# Substitutions in a nanobody against a Spirosoma response regulator receiver protein

The starting design was a 113-residue nanobody (VHH) modelled against a response regulator receiver protein from Spirosoma. The target sequence may represent a single domain.

Target: MYMDTRTERGLVIFIATDSDDEFYFYRQAFADVCPVAILYFFTRKGDLLDALKQDIYPKPALIVMDWNMAARKGYVVLSWLAQSPVWQVIPVVIMTDAHKPVDEVKCAQLGYELVLPKEPSYTKQLKQLRGLVRAFM

Starting design: DVQLQASGGGSVQAGGSLRLSCVASQNLSYNSQLGWYRQVPGSQRERVALIYRRFIGYAGSVEGRFTISRDNAKNSIYLQMNNLKPEDSAVYYCRALSGDEYWGQGTQVTVSS

Co-folded model of the target and the binder:
């Protein structure tokens, strides 16, 4: 018996980050703000695009992607997501380090308008993530 | 091409309120990221508030005092600013990011002690 994919997608979050330190942060933070969320982590050790093409994961309600992953290899991951009828409707938030210049306009031209700086304190980071959960899940 | 017209700035005493308005020349997509930024001479323009679909975010310095909202029927976004402080004095700009980036001309807010 297979559950409704919309229900499964409502619980799933993809997290794409180059930083091992951020695994512990996101795991801890989502345990607080959305304990029922099912998190899939993607790092540079695995090719994110290859993993997505294998289509072996539940579709997520939200993709949280570091800027470095989003901009890598000429925005290849964002471009691929934008061209896929299934993936293009999934919201992506691109997370940046504070004060780091990023090309928001390029992302918006690909259809990804939400770029947020990482907040400086854990309390503010939780607030930011709660807002994302409320908006997209 | 979208033109944004910001208004509602002015001078107020500390503790006062102002409401900024920004009217777009044409319909703004549900997927547009809309926001308010502010700039003091000699500083970088900083984001104060944004709205994207149902997501709303604020700078920490204004959270609890400022409220961003949108009125799709009027192609407008607003910034309600309460309990204003002298450090809120700046030129405020609205911005729309919808494939391309569009900025309003700015409206001056001056808060005196």
């Amino acid at each position: 018996m297979y559950m409704d994919t919309r229900t499964e997608r409502g619980l799933v979050i993809f997290i794409a980050t180059d930083s091992d330190d951020e695994f512990y942060f996101y795991r801890q933070a989502f345990a607080d703000v959305c304990p029922v969320a099912i998190l899939y982590f993607f790092t540079r050790k695995g090719d994110l695009l290859d993993a997505l093409k294998q289509d072996i994961y539940p579709k997520p309600a939200l993709i949280v992607m570091d800027w470095n992953m989003a901009a890598r290899k000429g925005y290849v991951v964002l471009s691929w997501l934008a061209q896929s009828p299934v993936w293009q409707v999934i919201p992506v938030v691109i997370m940046t380090d504070a004060h780091k210049p990023v090309d928001e306009v390029k992302c918006a031209q690909l259809g990804y308008e939400l770029v947020l700086p990482k907040e400086p304190s854990y309390t503010k980071q939780l607030k930011q993530l709660r807002g994302l959960v409320r908006a997209f899940m | 091409d979208v033109q944004l017209q910001a208004s509602g700035g002015g001078s107020v005493q500390a503790g006062g309120s102002l409401r900024l308005s920004c009217v777009a020349s044409q319909n703004l997509s549900y997927n547009s990221q809309l926001g308010w930024y502010r700039q003091v001479p000699g500083s970088q323009r900083e984001r104060v508030a944004l709205i994207y679909r149902r997501f709303i975010g604020y700078a920490g310095s204004v959270e609890g005092r400022f409220t961003i909202s949108r009125d799709n029927a009027k192609n407008s976004i607003y910034l309600q600013m309460n309990n204003l402080k002298p450090e809120d004095s700046a030129v405020y700009y609205c911005r729309a990011l919808s494939g391309d980036e569009y900025w309003g001309q700015g409206t001056q807010v001056t808060v005196s002690s």

All structures were computed, as was every verdict on binding; nothing was measured. Residues are numbered sequentially along each chain, without an antibody scheme.

The nanobody sat across helices, a strand and a loop of the target. In CDR1, Gln33 lay against target Glu113 and hydrogen-bonded to its backbone. In CDR2, Tyr52 met target Glu113, Leu114 and Phe136, Arg54 hydrogen-bonded to the backbone of target Ala135, and Phe55 rested on target Leu116, Gly131, Leu132 and Phe136.

In CDR3, Arg95 formed a salt bridge with target Glu104, Leu97 covered target Val105 and Ala108, and Glu101 also leaned on Val105. Framework Glu63 paired with target Lys127. Each new design was made from, and compared with, the best so far, called the incumbent.

## Design 1: p.Glu101Tyr

Here p.Glu101Tyr was examined, and predicted binding was diminished. The CDR3 glutamate had lain against target Val105, whereas the tyrosine variant could not be placed reliably. An aromatic ring can suit a valine neighbour, so the contacts did not explain the loss.

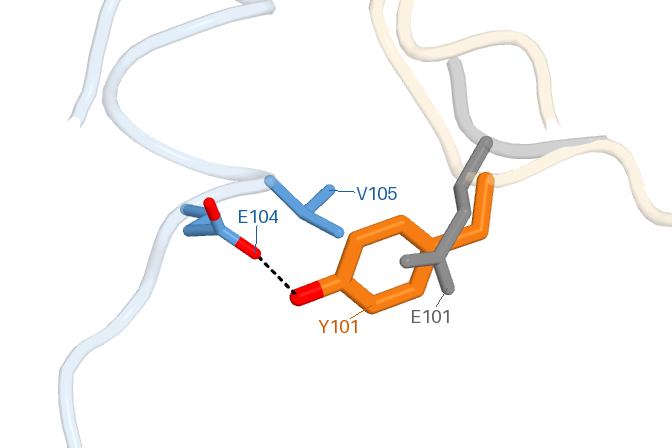
The p.Glu101Tyr substitution, with the old side chain in gray, the new one in orange, and target Glu104 and Val105 in blue. Dashes in these pictures mark polar contacts in a single prediction; the text follows the consensus of the predictions, so the two can differ.

## Design 2: p.Phe55Glu

Following p.Phe55Glu, the nanobody was predicted to bind far more weakly. The phenyl ring had covered the nonpolar patch around target Leu116 and Leu132, and no dependable pose emerged without it. Burying a carboxylate there would probably cost its hydration and offer little in return.

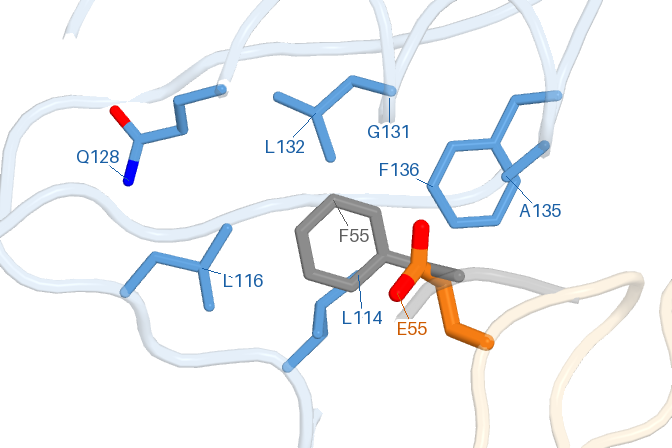
The p.Phe55Glu site with target Leu116, Gly131, Leu132 and Phe136.

## Design 3: p.Tyr52His, p.Arg95Tyr and p.Gly99Thr

Versus the incumbent, the design with p.Tyr52His, p.Arg95Tyr and p.Gly99Thr was computed to bind far worse. Its placement was uncertain. It shrank the ring beside target Leu114, removed the charge paired with target Glu104, and put a branched side chain where binder Gly99 had skimmed the surface. Their separate effects could not be told apart.

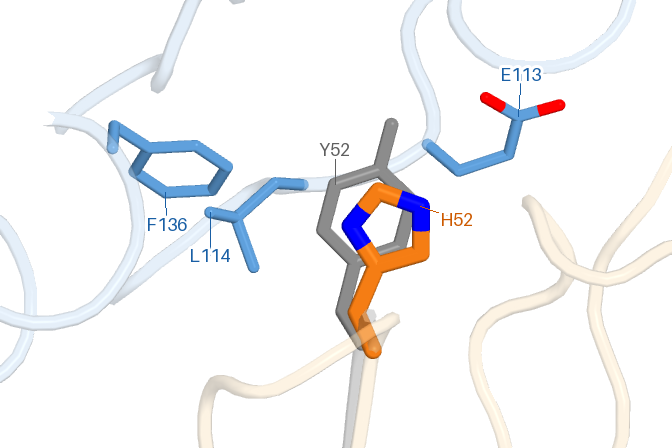
The p.Tyr52His substitution, overlaid on the earlier pose, with target Glu113, Leu114 and Phe136.

## Design 4: p.Gln33Ser and p.Asp100Asn

Our model suggested that p.Gln33Ser with p.Asp100Asn enhanced recognition of the target. Binder Ser33 kept glutamine's packing and hydrogen bond to the backbone of target Glu113, while binder Asn100, like the aspartate, only brushed target Gln109. Framework Arg47 gained a hydrogen bond to the backbone of target Val115. The shorter serine may have allowed a closer approach to that strand, although neither substitution was tested alone. Both were carried forward.

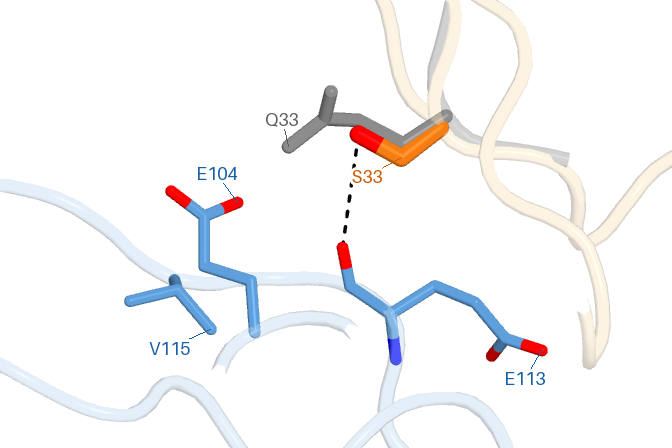
The p.Gln33Ser site with target Glu104, Glu113 and Val115.

## Design 5: p.Arg95Asn, p.Gly99Tyr and p.Asn100Ile

Here p.Arg95Asn, p.Gly99Tyr and p.Asn100Ile were examined, and modelled binding was greatly diminished. No trustworthy pose resulted. Neutral asparagine could not replace the salt bridge to target Glu104, and two lightly engaged CDR3 positions near target Gln109 became more hydrophobic. Lost charge pairing and a distorted loop were both plausible causes.

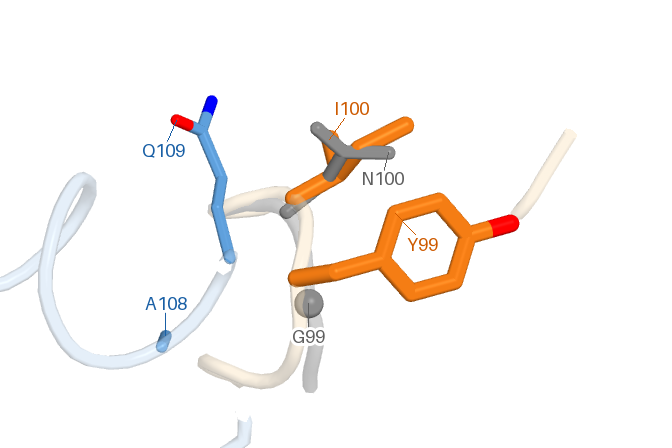
The p.Gly99Tyr and p.Asn100Ile substitutions, overlaid on the earlier pose, with target Ala108 and Gln109.

## Design 6: p.Tyr52His, p.Gly57Tyr and p.Ser98Asp

Following p.Tyr52His, p.Gly57Tyr and p.Ser98Asp, the nanobody was expected to bind more strongly. Binder His52 preserved tyrosine's contacts with target Glu113, Leu114 and Phe136. Binder Tyr57 grazed target Pro117 and Glu119, where glycine had made no lasting contact. However, binder Asp98 brought a like charge near target Glu113, and binder Leu97 lost its packing against target Val105, so the contacts did not readily explain the gain. All three substitutions entered the incumbent.

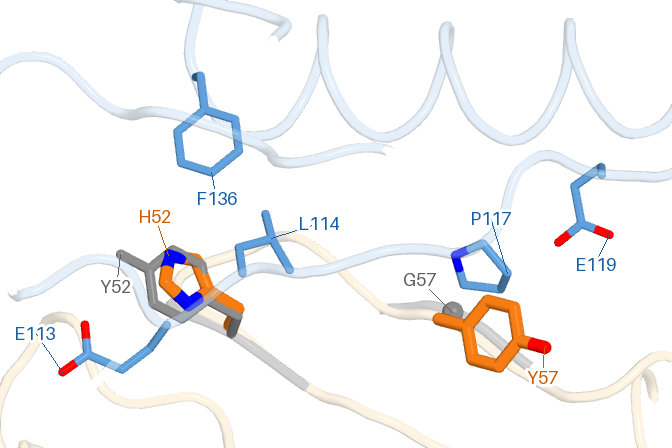
The p.Tyr52His and p.Gly57Tyr sites with target Glu113, Leu114, Pro117, Glu119 and Phe136.

## Design 7: p.Glu101Met

Versus the incumbent, p.Glu101Met was predicted to bind far worse. Methionine lay against target Val105 just as glutamate had, leaving no obvious cause in the contacts. Together with the earlier tyrosine, it suggested that the carboxylate contributed something beyond packing, perhaps by supporting the shape of CDR3.

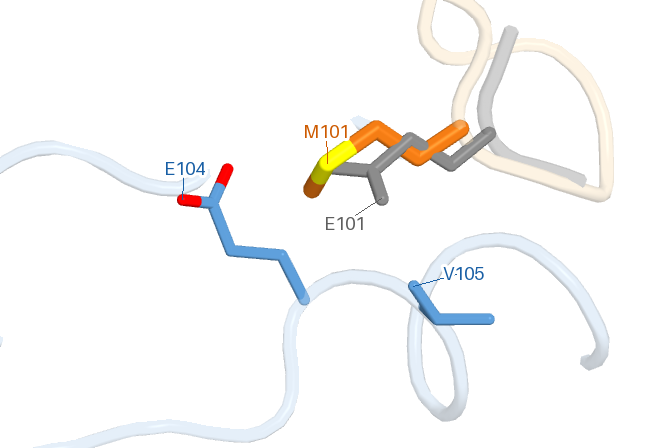
The p.Glu101Met site with target Glu104 and Val105.

## Design 8: p.Ser33Gly and p.Arg54Lys

Our model suggested that p.Ser33Gly with p.Arg54Lys severely hindered recognition. Binder Gly33 hardly reached target Glu113 and lost the hydrogen bond to its backbone. Binder Lys54 still lay against target Ala135 but likewise lost its backbone bond, despite keeping the positive charge. Either loss could have mattered.

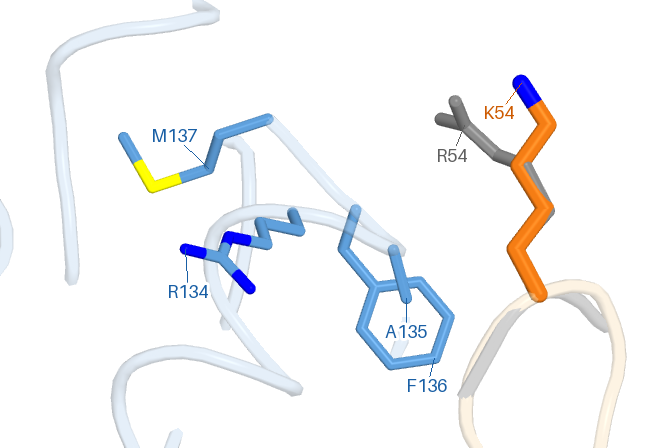
The p.Arg54Lys site with target Arg134, Ala135, Phe136 and Met137.

## Design 9: p.Asn31Gln, p.Arg53Leu and p.Asp98Ser

Here p.Asn31Gln, p.Arg53Leu and p.Asp98Ser were examined, and computed binding was diminished. In CDR1, Asn31 had hydrogen-bonded to target Glu113 and the backbone of target Gly111; the longer glutamine did neither. In CDR2, Leu53 only grazed target Phe136, where arginine had packed, and His52 also lost that ring. These losses apparently outweighed relief of the like charge at binder position 98 and a new hydrogen bond from binder Tyr57 to target Glu119.

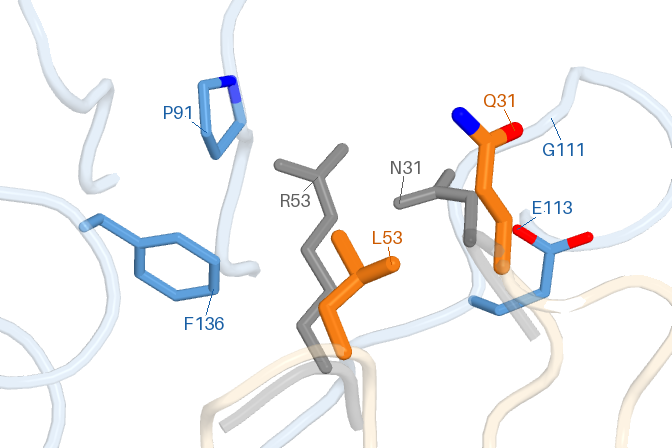
The p.Arg53Leu and p.Asn31Gln sites with target Pro91, Gly111, Glu113 and Phe136.

## Design 10: p.Ser32Gly, p.Arg53Lys and p.Arg54Ile

Following p.Ser32Gly, p.Arg53Lys and p.Arg54Ile, predicted binding was far weaker. Binder position 32 stayed marginal to target Glu113, and binder Lys53 retained target Phe136. Binder Ile54 lay against target Arg134 and Ala135 but could not supply arginine's hydrogen bond, while binder His52 lost its packing against target Glu113. As in design 8, the missing bond to Ala135 was a possible cause, though not an isolated one.

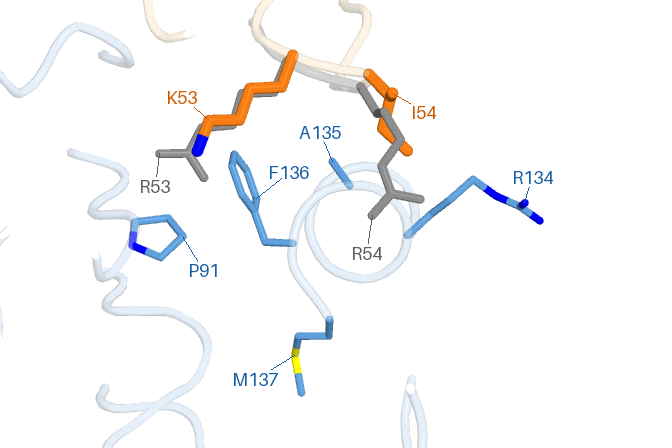
The p.Arg54Ile and p.Arg53Lys sites with target Arg134, Ala135 and Phe136.

## Design 11: p.Ser33Ile, p.Tyr57Ser and p.Asp98Val

Versus the incumbent, the combination of p.Ser33Ile, p.Tyr57Ser and p.Asp98Val was modelled to bind far worse. It found no convincing pose. Two polar residues beside target Glu113 became branched and hydrophobic, and the ring near target Pro117 was removed. Isoleucine lacks serine's hydroxyl and may have fitted poorly against the target backbone.

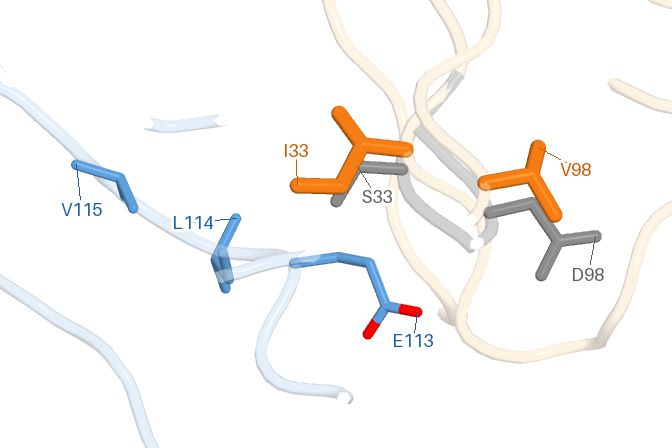
The p.Ser33Ile and p.Asp98Val sites with target Glu113, Leu114 and Val115.

## Design 12: p.Ser33Arg

Our model suggested that p.Ser33Arg strongly hindered recognition. The variant had no reliable placement. Arginine might seem a natural partner for target Glu113, but serine had bonded to that residue's backbone. Since glutamine had also fitted, the site probably accepted some neutral polar groups but not a large, charged guanidinium.

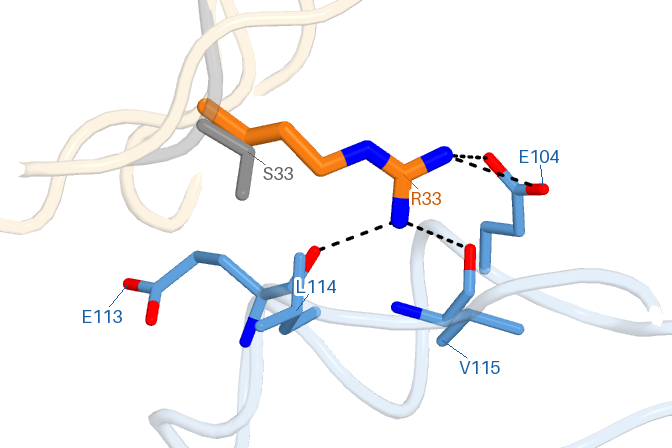
The p.Ser33Arg site with target Glu104, Glu113, Leu114 and Val115.

## Design 13: p.Tyr57Glu

Here p.Tyr57Glu was examined, and predicted binding was enhanced. Where tyrosine had only skimmed target Pro117 and Glu119, glutamate hydrogen-bonded to target Gln128. That bond may have outweighed both the like charge of nearby target Glu119 and the loss of a salt bridge between binder Arg47 and target Glu104. This design became the incumbent.

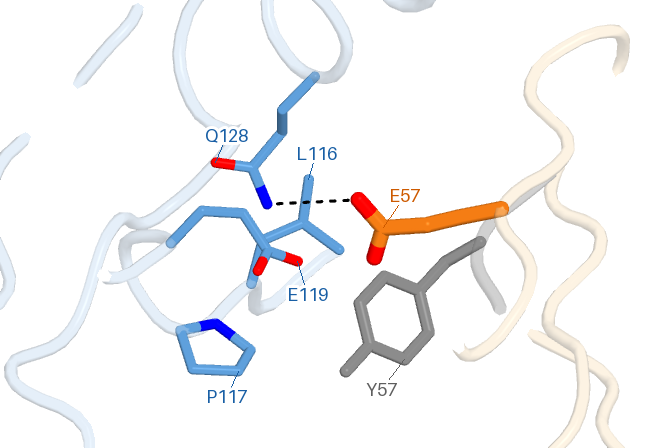
The p.Tyr57Glu site with target Leu116, Pro117, Glu119 and Gln128.

## Design 14: p.Gly99Tyr and p.Asn100Ile

Following p.Gly99Tyr and p.Asn100Ile, the nanobody was expected to bind far more weakly. In the incumbent, the backbone of binder Gly99 hydrogen-bonded to target Glu113. Tyrosine exchanged that bond for packing against target Gln109, and isoleucine lost asparagine's light contact with target Val105 and Ala108. Binder Leu97 traded target Glu113 for Val105, suggesting that CDR3 had shifted.

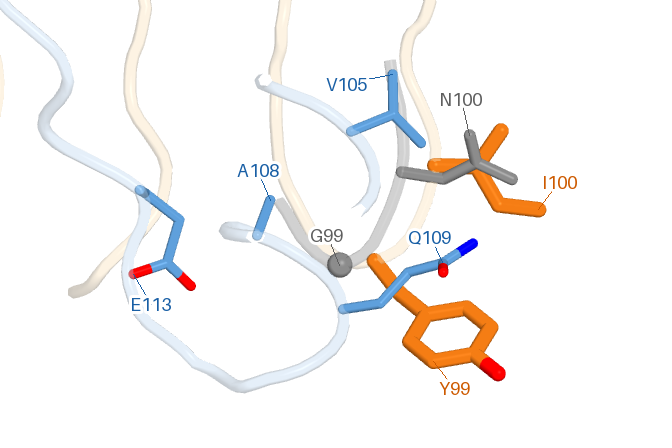
The p.Gly99Tyr and p.Asn100Ile sites with target Val105, Ala108, Gln109 and Glu113.

## Design 15: p.Asn31His, p.Phe55Arg and p.Gly99Phe

Versus the incumbent, the design with p.Asn31His, p.Phe55Arg and p.Gly99Phe was computed to bind far worse. Its pose was unresolved. Binder Asn31 had by then only a faint contact with target Glu113, so the likelier causes were a charge on the patch around target Leu116 and a bulky ring replacing the CDR3 glycine.

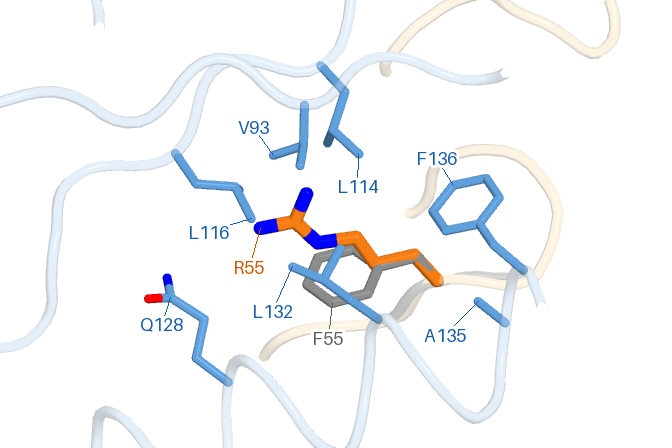
The p.Phe55Arg substitution, overlaid on the earlier pose, with target Leu114, Leu116, Leu132 and Phe136.

## Design 16: p.Gly99Leu

Our model suggested that p.Gly99Leu alone greatly hindered recognition. The backbone hydrogen bond to target Glu113 disappeared, and leucine merely brushed target Ala108 and Gln109. Regained packing of binder Phe55 against target Phe136 and binder Leu97 against target Val105 did not compensate. Glycine probably permitted a backbone shape or close approach that larger residues could not match.

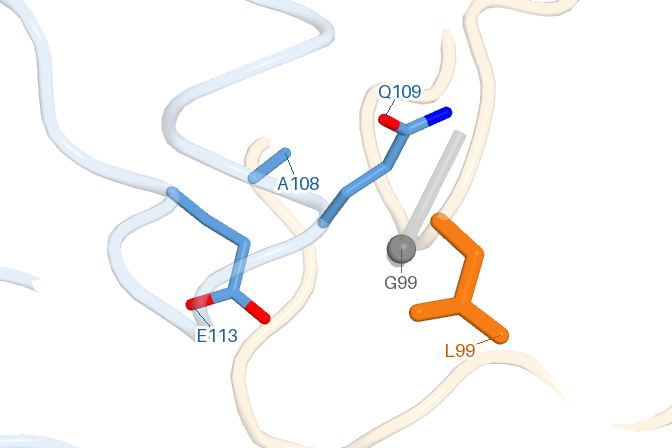
The p.Gly99Leu site with target Ala108, Gln109 and Glu113.

## Design 17: p.Ser33Asn, p.Leu97Ala and p.Gly99Tyr

Here p.Ser33Asn, p.Leu97Ala and p.Gly99Tyr were examined, and modelled binding was sharply diminished. The complex could not be positioned with confidence. All three original residues had engaged target Glu113, and the leucine had also covered target Glu104 and Ala108. Losing the glycine might have sufficed, so little could be concluded about the other two.

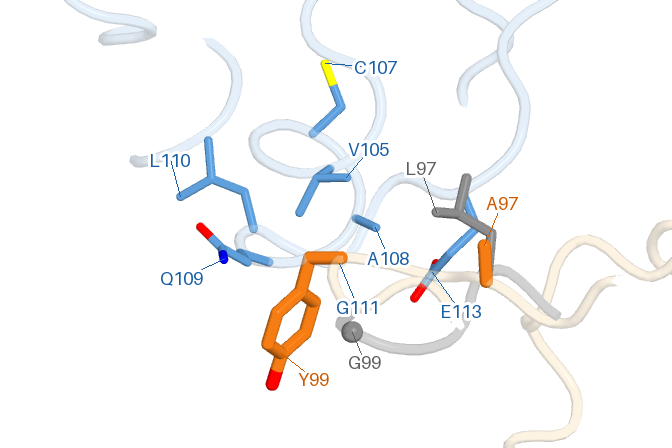
The p.Gly99Tyr and p.Leu97Ala substitutions, overlaid on the earlier pose, with target Val105, Ala108, Gln109 and Glu113.

## Design 18: p.Phe55Asp

Following p.Phe55Asp, predicted binding was far weaker. The ring had rested on target Leu116, Gly131 and Leu132, and the aspartate variant yielded no credible pose. As with glutamate, a charged side chain appeared ill suited to this nonpolar surface.

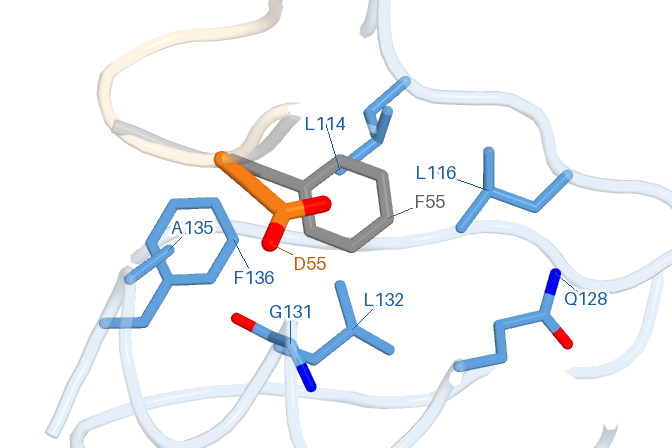
The p.Phe55Asp substitution, overlaid on the earlier pose, with target Leu116, Gly131, Leu132 and Phe136.

## The resulting design

Design 13 was the best overall, with a confidently modelled interface and far better predicted binding than the start. Relative to the start, it carried p.Gln33Ser, p.Tyr52His, p.Gly57Glu, p.Ser98Asp and p.Asp100Asn.

Final design: DVQLQASGGGSVQAGGSLRLSCVASQNLSYNSSLGWYRQVPGSQRERVALIHRRFIEYAGSVEGRFTISRDNAKNSIYLQMNNLKPEDSAVYYCRALDGNEYWGQGTQVTVSS

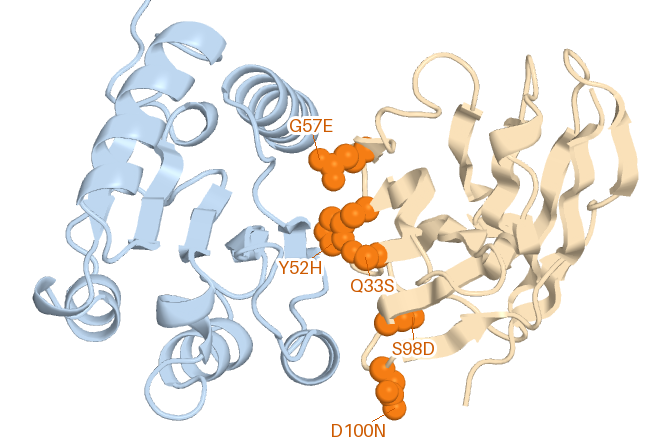
The final complex, with the target in pale blue, the binder in pale orange, and side chains that differ from the start as orange spheres.

## What the target wanted from a binder

The predictions favored nonpolar cover for target Leu116, Gly131 and Leu132, supplied by binder Phe55. Beside it, binder His52 and Arg53 lay against target Phe136, and binder Arg54 against target Ala135. Glutamate at binder position 57, within reach of target Gln128, was preferred to tyrosine.

Around target Glu113, they favored hydrogen bonds involving backbone atoms, made by a neutral polar residue at binder position 33 (serine in the best design) and by glycine at 99. Binder Leu97 and Glu101 met the helix bearing target Val105 and Ala108. Salt bridges joined binder Arg95 to target Glu104 and binder Glu63 to target Lys127, although Arg95 was only changed in combinations and Glu63 never.

The predictions argued most clearly against an acid at binder position 55, arginine at 33, bulk at 99, and tyrosine or methionine at 101. Replacing binder Arg53 or Arg54 also fared poorly, though always alongside other substitutions. Nearby charge alone was a poor guide: binder Glu57 and Asp98 both sat close to target glutamates in the design predicted to bind best.